Interviewer: The target is the probable Fe(2+)-trafficking protein from Wigglesworthia glossinidia brevipalpis.

Target sequence: MKRNIFCHFMKNFHERLDFPPYPGSIGKKIYKNISKKAWEIWKNHQTILINEKQLNMLNKKDRKTIEIEMINFLFKNK

Starting minibinder: SPKERRQNSPVGRMLKTLIRIVQSMQDTALDKLNALDAVVERNKGRMSPADKARADAIDAGLEAILFMLTVIENQLERALAAL

In silico complex, binder last:
């Protein structure tokens, strides 16, 4: 059943996302490789990041900062 | 459970409704971002500087909306969980 995928972030099989949660090729990569649970964890981290760095979503540089952090958070080993 | 009862209270139900509304708005913003990307790609090389500026402005607005909606959704979900 395609409801579960091997989640890169969790390093185990978890329920997949219902749809790509981010536009473009990055969104497709997340959809293929990142579970619903991992995406929830990222969303919590994103809120913390925005608050701690006082990021402004109307500012393109700040949106780019979040995007870079998202990719590092979900896909890079720590 | 006590937690389920609190989450099904009038406040809990309002939070669930708001989350659903925000998620619907996220879906729309995603659809429009993907549609805009497709239009720009199909017309690559045929867009005037004015066309590019308008597409960029629309993209920036939709991106900002999507990021803000994601923060709002997360805050609402945290509020629901804290009941």
């Amino acid at each position: 059943m395609k409801r579960n995928i091997f989640c890169h972030f969790m390093k185990n099989f978890h329920e997949r996302l219902d749809f790509p949660p981010y536009p473009g090729s990055i969104g497709k990569k997340i959809y293929k490789n990142i579970s619903k649970k991992a995406w929830e964890i990222w969303k919590n981290h994103q809120t913390i990041l925005i608050n701690e760095k006082q990021l402004n979503m109307l500012n393109k540089k700040d949106r780019k900062t979040i995007e870079i952090e998202m990719i590092n958070f979900l896909f890079k080993n720590k | 459970s006590p937690k389920e009862r609190r989450q099904n209270s009038p406040v809990g139900r309002m939070l669930k409704t708001l989350i659903r509304i925000v998620q619907s708005m996220q879906d729309t913003a995603l659809d429009k971002l993907n549609a805009l990307d497709a239009v720009v790609e199909r017309n690559k090389g045929r867009m005037s500087p004015a066309d590019k500026a308008r597409a960029d402005a629309i993209d920036a607005g939709l991106e900002a909306i999507l990021f803000m909606l994601t923060v709002i959704e997360n805050q609402l979900e945290r509020a629901l969980a804290a009941l």

All structures and binding outcomes here are computed predictions, not measurements.

How does a candidate with binder mutations D27→W, A64→W, T70→Q and R78→Q fare?

Designer: It ranks far worse, so the start remains the working design. Binder A64 originally sits against target L58, and T70 against target K43. Tryptophan may be too bulky at 64, but the candidate has no reliable pose to explain the loss.

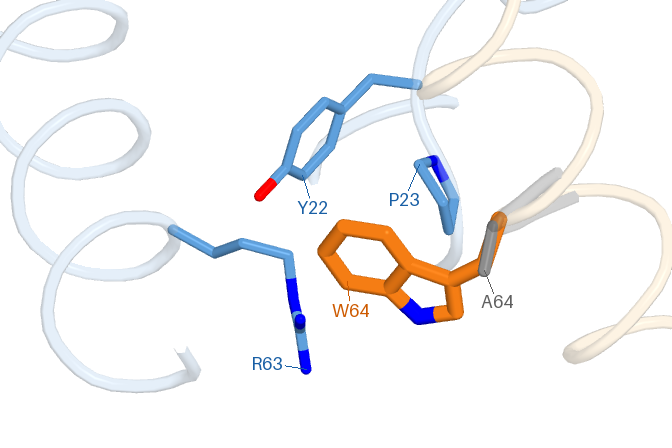
A64→W near target Y22, P23 and R63, with the old binder overlaid on the new pose (old side chain gray, new orange, target blue). Here and below, any dashes link polar atoms that lie close in one sampled model; the description keeps to bonds found in a majority of the models.

Interviewer: What about V71→H, N74→Q and R78→T in helix 3?

Designer: A large predicted loss. Histidine adds packing against target T47 and I50. However, binder N74 hydrogen-bonds to target N44 and T47, while glutamine keeps only the N44 bond. Its extra length may spoil the fit.

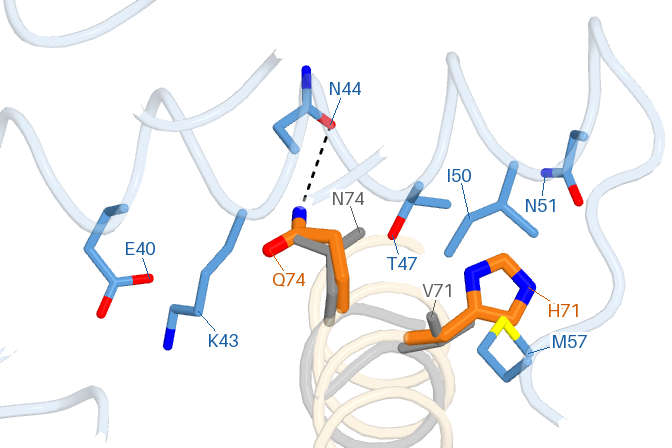
N74→Q and V71→H beside target N44, T47 and I50.

Interviewer: And L30→V with E77→R?

Designer: This ranks better and becomes the working design. In helix 2, valine lets go of target F19 but still meets the loop at P21, Y22 and P23. Arginine gives up a salt bridge to target K43 but removes a negative charge near target E40. Either mutation could be responsible.

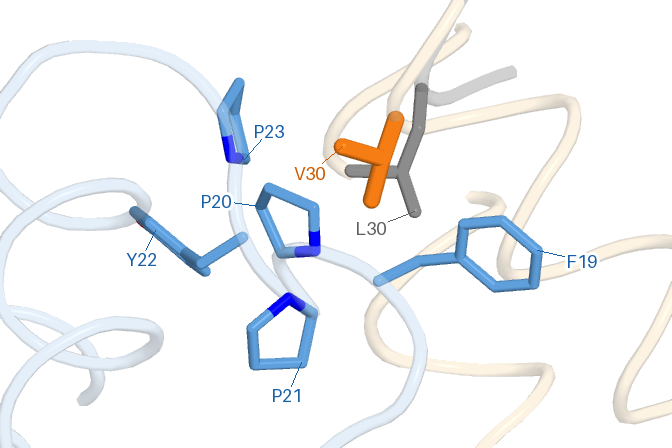
L30→V against the target loop from F19 to P23.

Interviewer: What comes of E63→S and M68→T?

Designer: The ranking hardly moves, and neither is kept. Serine still touches target R63 without the salt bridge, and threonine loses methionine's contact with target M57. Both interactions may be dispensable.

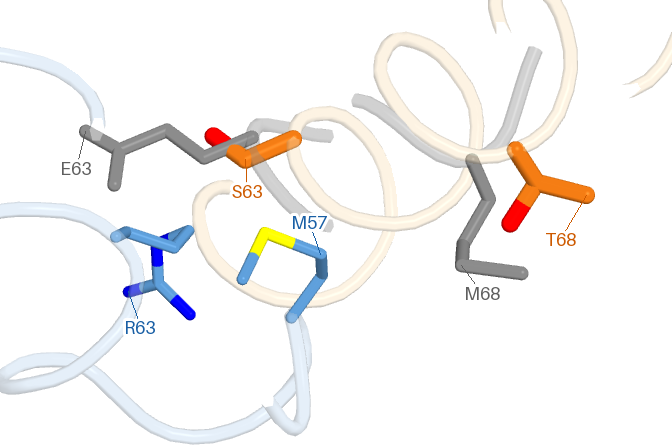
E63→S and M68→T with target M57 and R63.

Interviewer: How about E63→Y with R78→S?

Designer: Again about level, so the working design stays. Tyrosine trades the salt bridge for packing against target Y22 and M57, while binder F67 loses target Y22, R63 and I66. The two rings may compete for one patch. Binder R78 has little contact to lose.

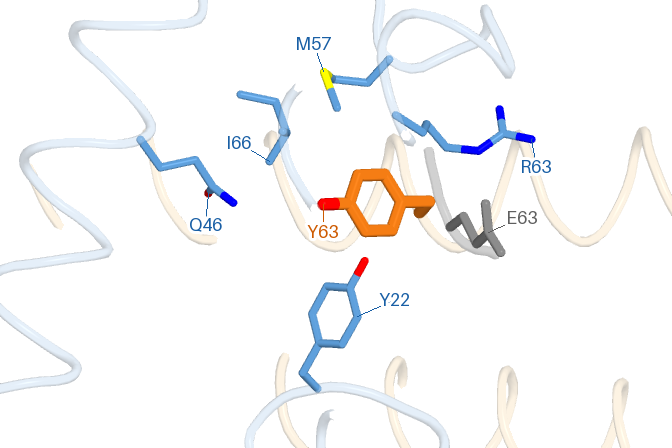
E63→Y among target Y22, M57, R63 and I66.

Interviewer: What do L33→I, A64→M, F67→I and E73→Y do?

Designer: They rank far worse, with no dependable pose. In the working design, L33 touches target P23, E73 pairs with target K43, and F67 nestles among target Y22, Q46, M57, R63 and I66. Removing that ring plausibly hurts, though nothing isolates it.

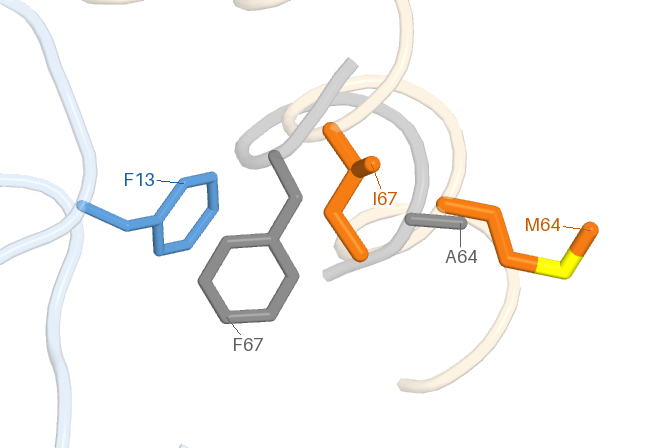
F67→I and A64→M with target F13, the old binder overlaid on the new pose.

Interviewer: And D27→Q, E63→S and V71→Y?

Designer: The predicted gain is large, and all three carry forward. Where valine only grazes the target helix, tyrosine lies against target T47, I50, N51 and M57 and hydrogen-bonds to N51. A ring with a polar tip seems suited to that mixed surface. Glutamine also settles against target F19, and serine stays beside target R63, so the credit may be shared.

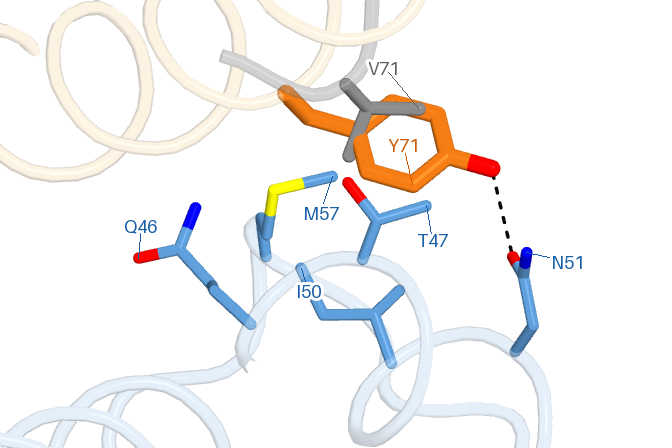
V71→Y beside target T47, I50, N51 and M57.

Interviewer: Where do Q27→K, M68→T, Q75→L and R77→E land?

Designer: They rank slightly better, giving a new working design. Lysine keeps the contact with target F19, threonine largely withdraws from target M57 and L58, and position 75 stays peripheral. Glutamate swaps a salt bridge with target E40 for one with K43, while sitting near E40's like charge. These contacts don't clearly explain the small gain.

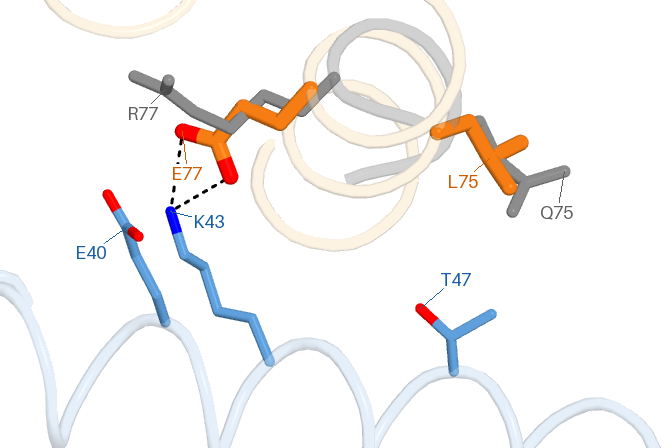
R77→E and Q75→L with target E40, K43 and T47.

Interviewer: What about K27→L, A60→W, N74→G and E77→D?

Designer: That is a predicted loss. Glycine removes the hydrogen bonds to target N44 and T47 and may loosen the binder's helix. The shorter aspartate loses the salt bridge to target K43 yet stays near E40. Tryptophan's new backbone bond with target L58 apparently cannot compensate.

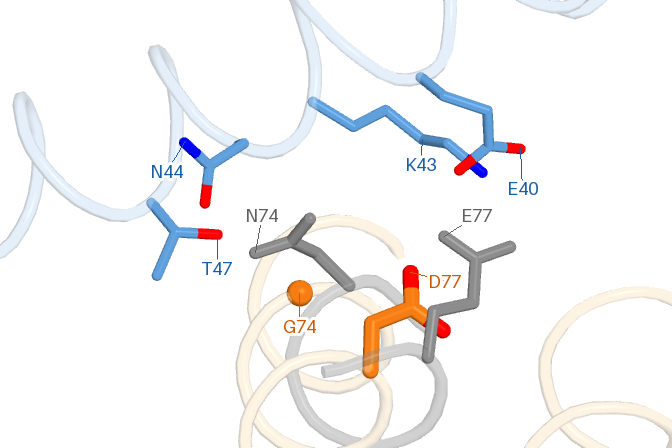
N74→G and E77→D facing target E40, K43, N44 and T47.

Interviewer: How do S63→W and F67→T compare?

Designer: They rank far worse. Of phenylalanine's target partners, Y22, M57, R63 and I66, threonine retains only M57. Tryptophan reaches target Y22 and P23, but a ring at binder position 63 seems no substitute for one at 67.

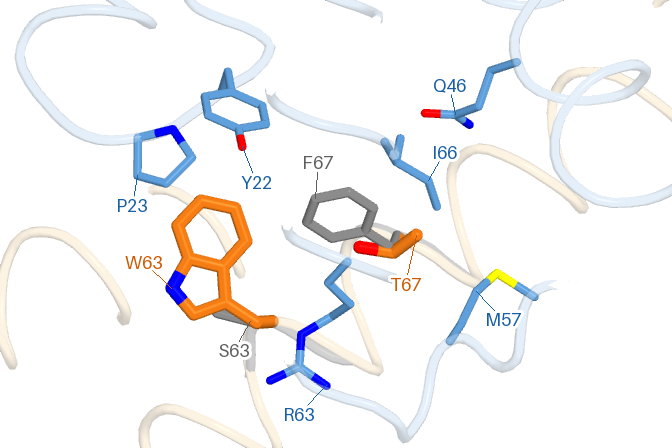
F67→T and S63→W among target Y22, P23, M57, R63 and I66.

Interviewer: And A60→D with Y71→V?

Designer: Essentially a tie, and neither is adopted. Valine gives up most of tyrosine's packing and its bond to target N51, while aspartate gains a salt bridge to target R63. The effects may cancel, or binder Y71 may matter less than its contacts suggest.

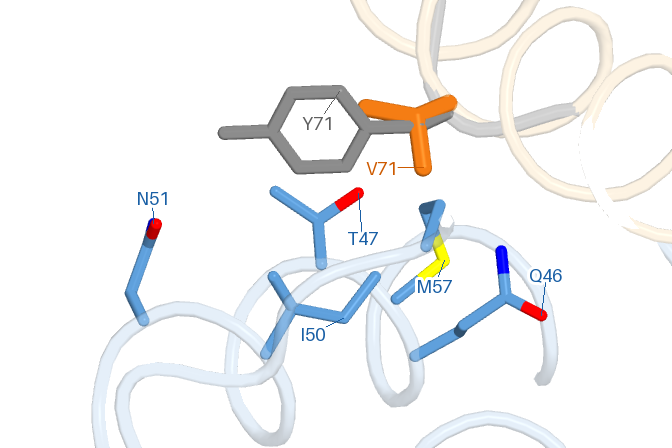
Y71→V beside target Q46, T47, I50, N51 and M57.

Interviewer: What happens with K27→L, T68→K and N74→Y?

Designer: The prediction is a large loss. Tyrosine rests against target N44 and T47 without asparagine's hydrogen bonds. Binder F67 also loses target Y22, and binder Y71 loses target I50, suggesting that the added bulk shifts the helix. Leucine still meets target F19, and the new lysine finds no stable partner.

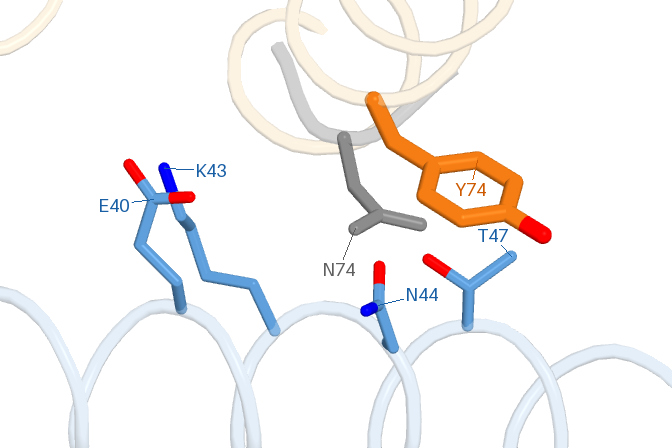
N74→Y facing target K43, N44 and T47.

Interviewer: What of V30→Y, Y71→Q, N74→R and R78→Q?

Designer: This candidate ranks far worse and cannot be placed reliably. It alters the residues meeting target Y22 and P23, I50 and N51, and N44 and T47 all at once. Crowding at binder positions 30 or 74 is possible, but the cause is unresolved.

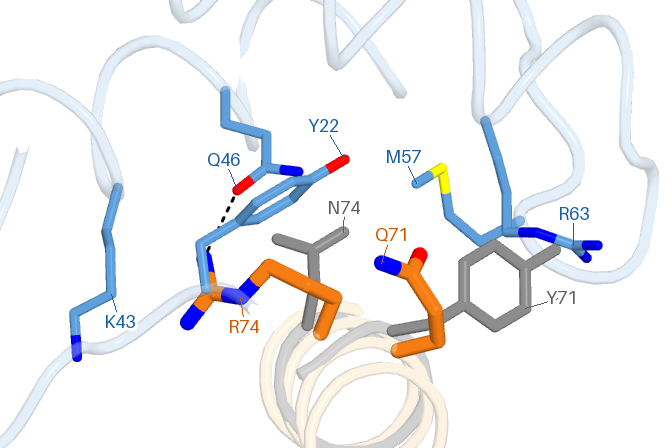
Y71→Q and N74→R with target K43, Q46 and M57, the old binder overlaid on the new pose.

Interviewer: And Q23→W, A64→H, F67→Y and N74→V?

Designer: They rank worse. Tyrosine keeps most of phenylalanine's packing and hydrogen-bonds to target Y22, while histidine bonds to the backbone of target M57. But valine cannot hydrogen-bond to target N44 or T47, and tryptophan only brushes target F19, where glutamine fits closely. Those losses may outweigh the additions.

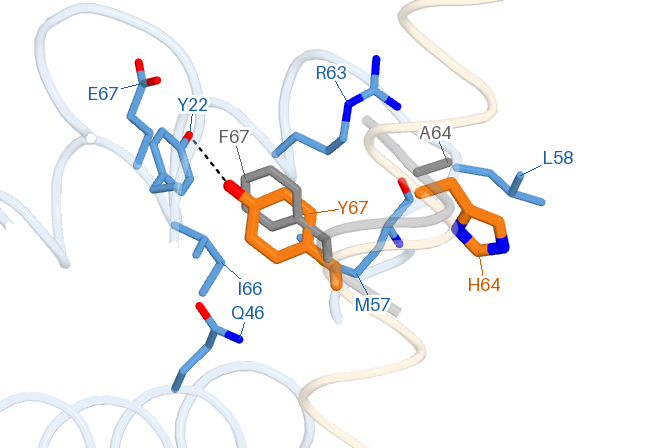
F67→Y and A64→H among target Y22, M57, L58, R63 and I66.

Interviewer: Which design is best overall?

Designer: The working design carrying D27→K, L30→V, E63→S, M68→T, V71→Y and Q75→L relative to the start. It ranks far better than the start, with a confidently predicted interface.

Its sequence: SPKERRQNSPVGRMLKTLIRIVQSMQKTAVDKLNALDAVVERNKGRMSPADKARADAIDAGLSAILFTLTYIENLLERALAAL

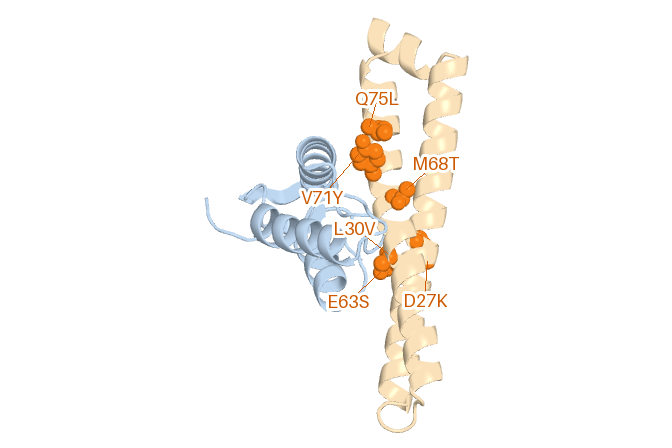
The final complex, with the target pale blue, the binder pale orange and side chains that differ from the start as orange spheres.

Interviewer: What does this target want from a binder?

Designer: In binder helix 3, the predictions favor phenylalanine at 67, against target Y22, M57, R63 and I66, and asparagine at 74, whose short amide bonds to target N44 and T47. Every candidate replacing either ranks worse, though always with other mutations present. Tyrosine at 71, against target I50 and N51, accompanies the largest gain but may be replaceable. Binder T70, E73 and E77 surround target K43, with the glutamates forming salt bridges.

In helix 2, they favor binder Q23, Q26 and K27 laying their long side chains against target F19. Aliphatic V30 and L33 meet target P23, and binder N34 bonds to the backbone of target G24.

Binder positions 63 and 68 appear to tolerate small polar residues. The predictions argue against removing the ring at 67 or the hydrogen bonds at 74 and, more tentatively, against enlarging the alanine at 64 beside target L58.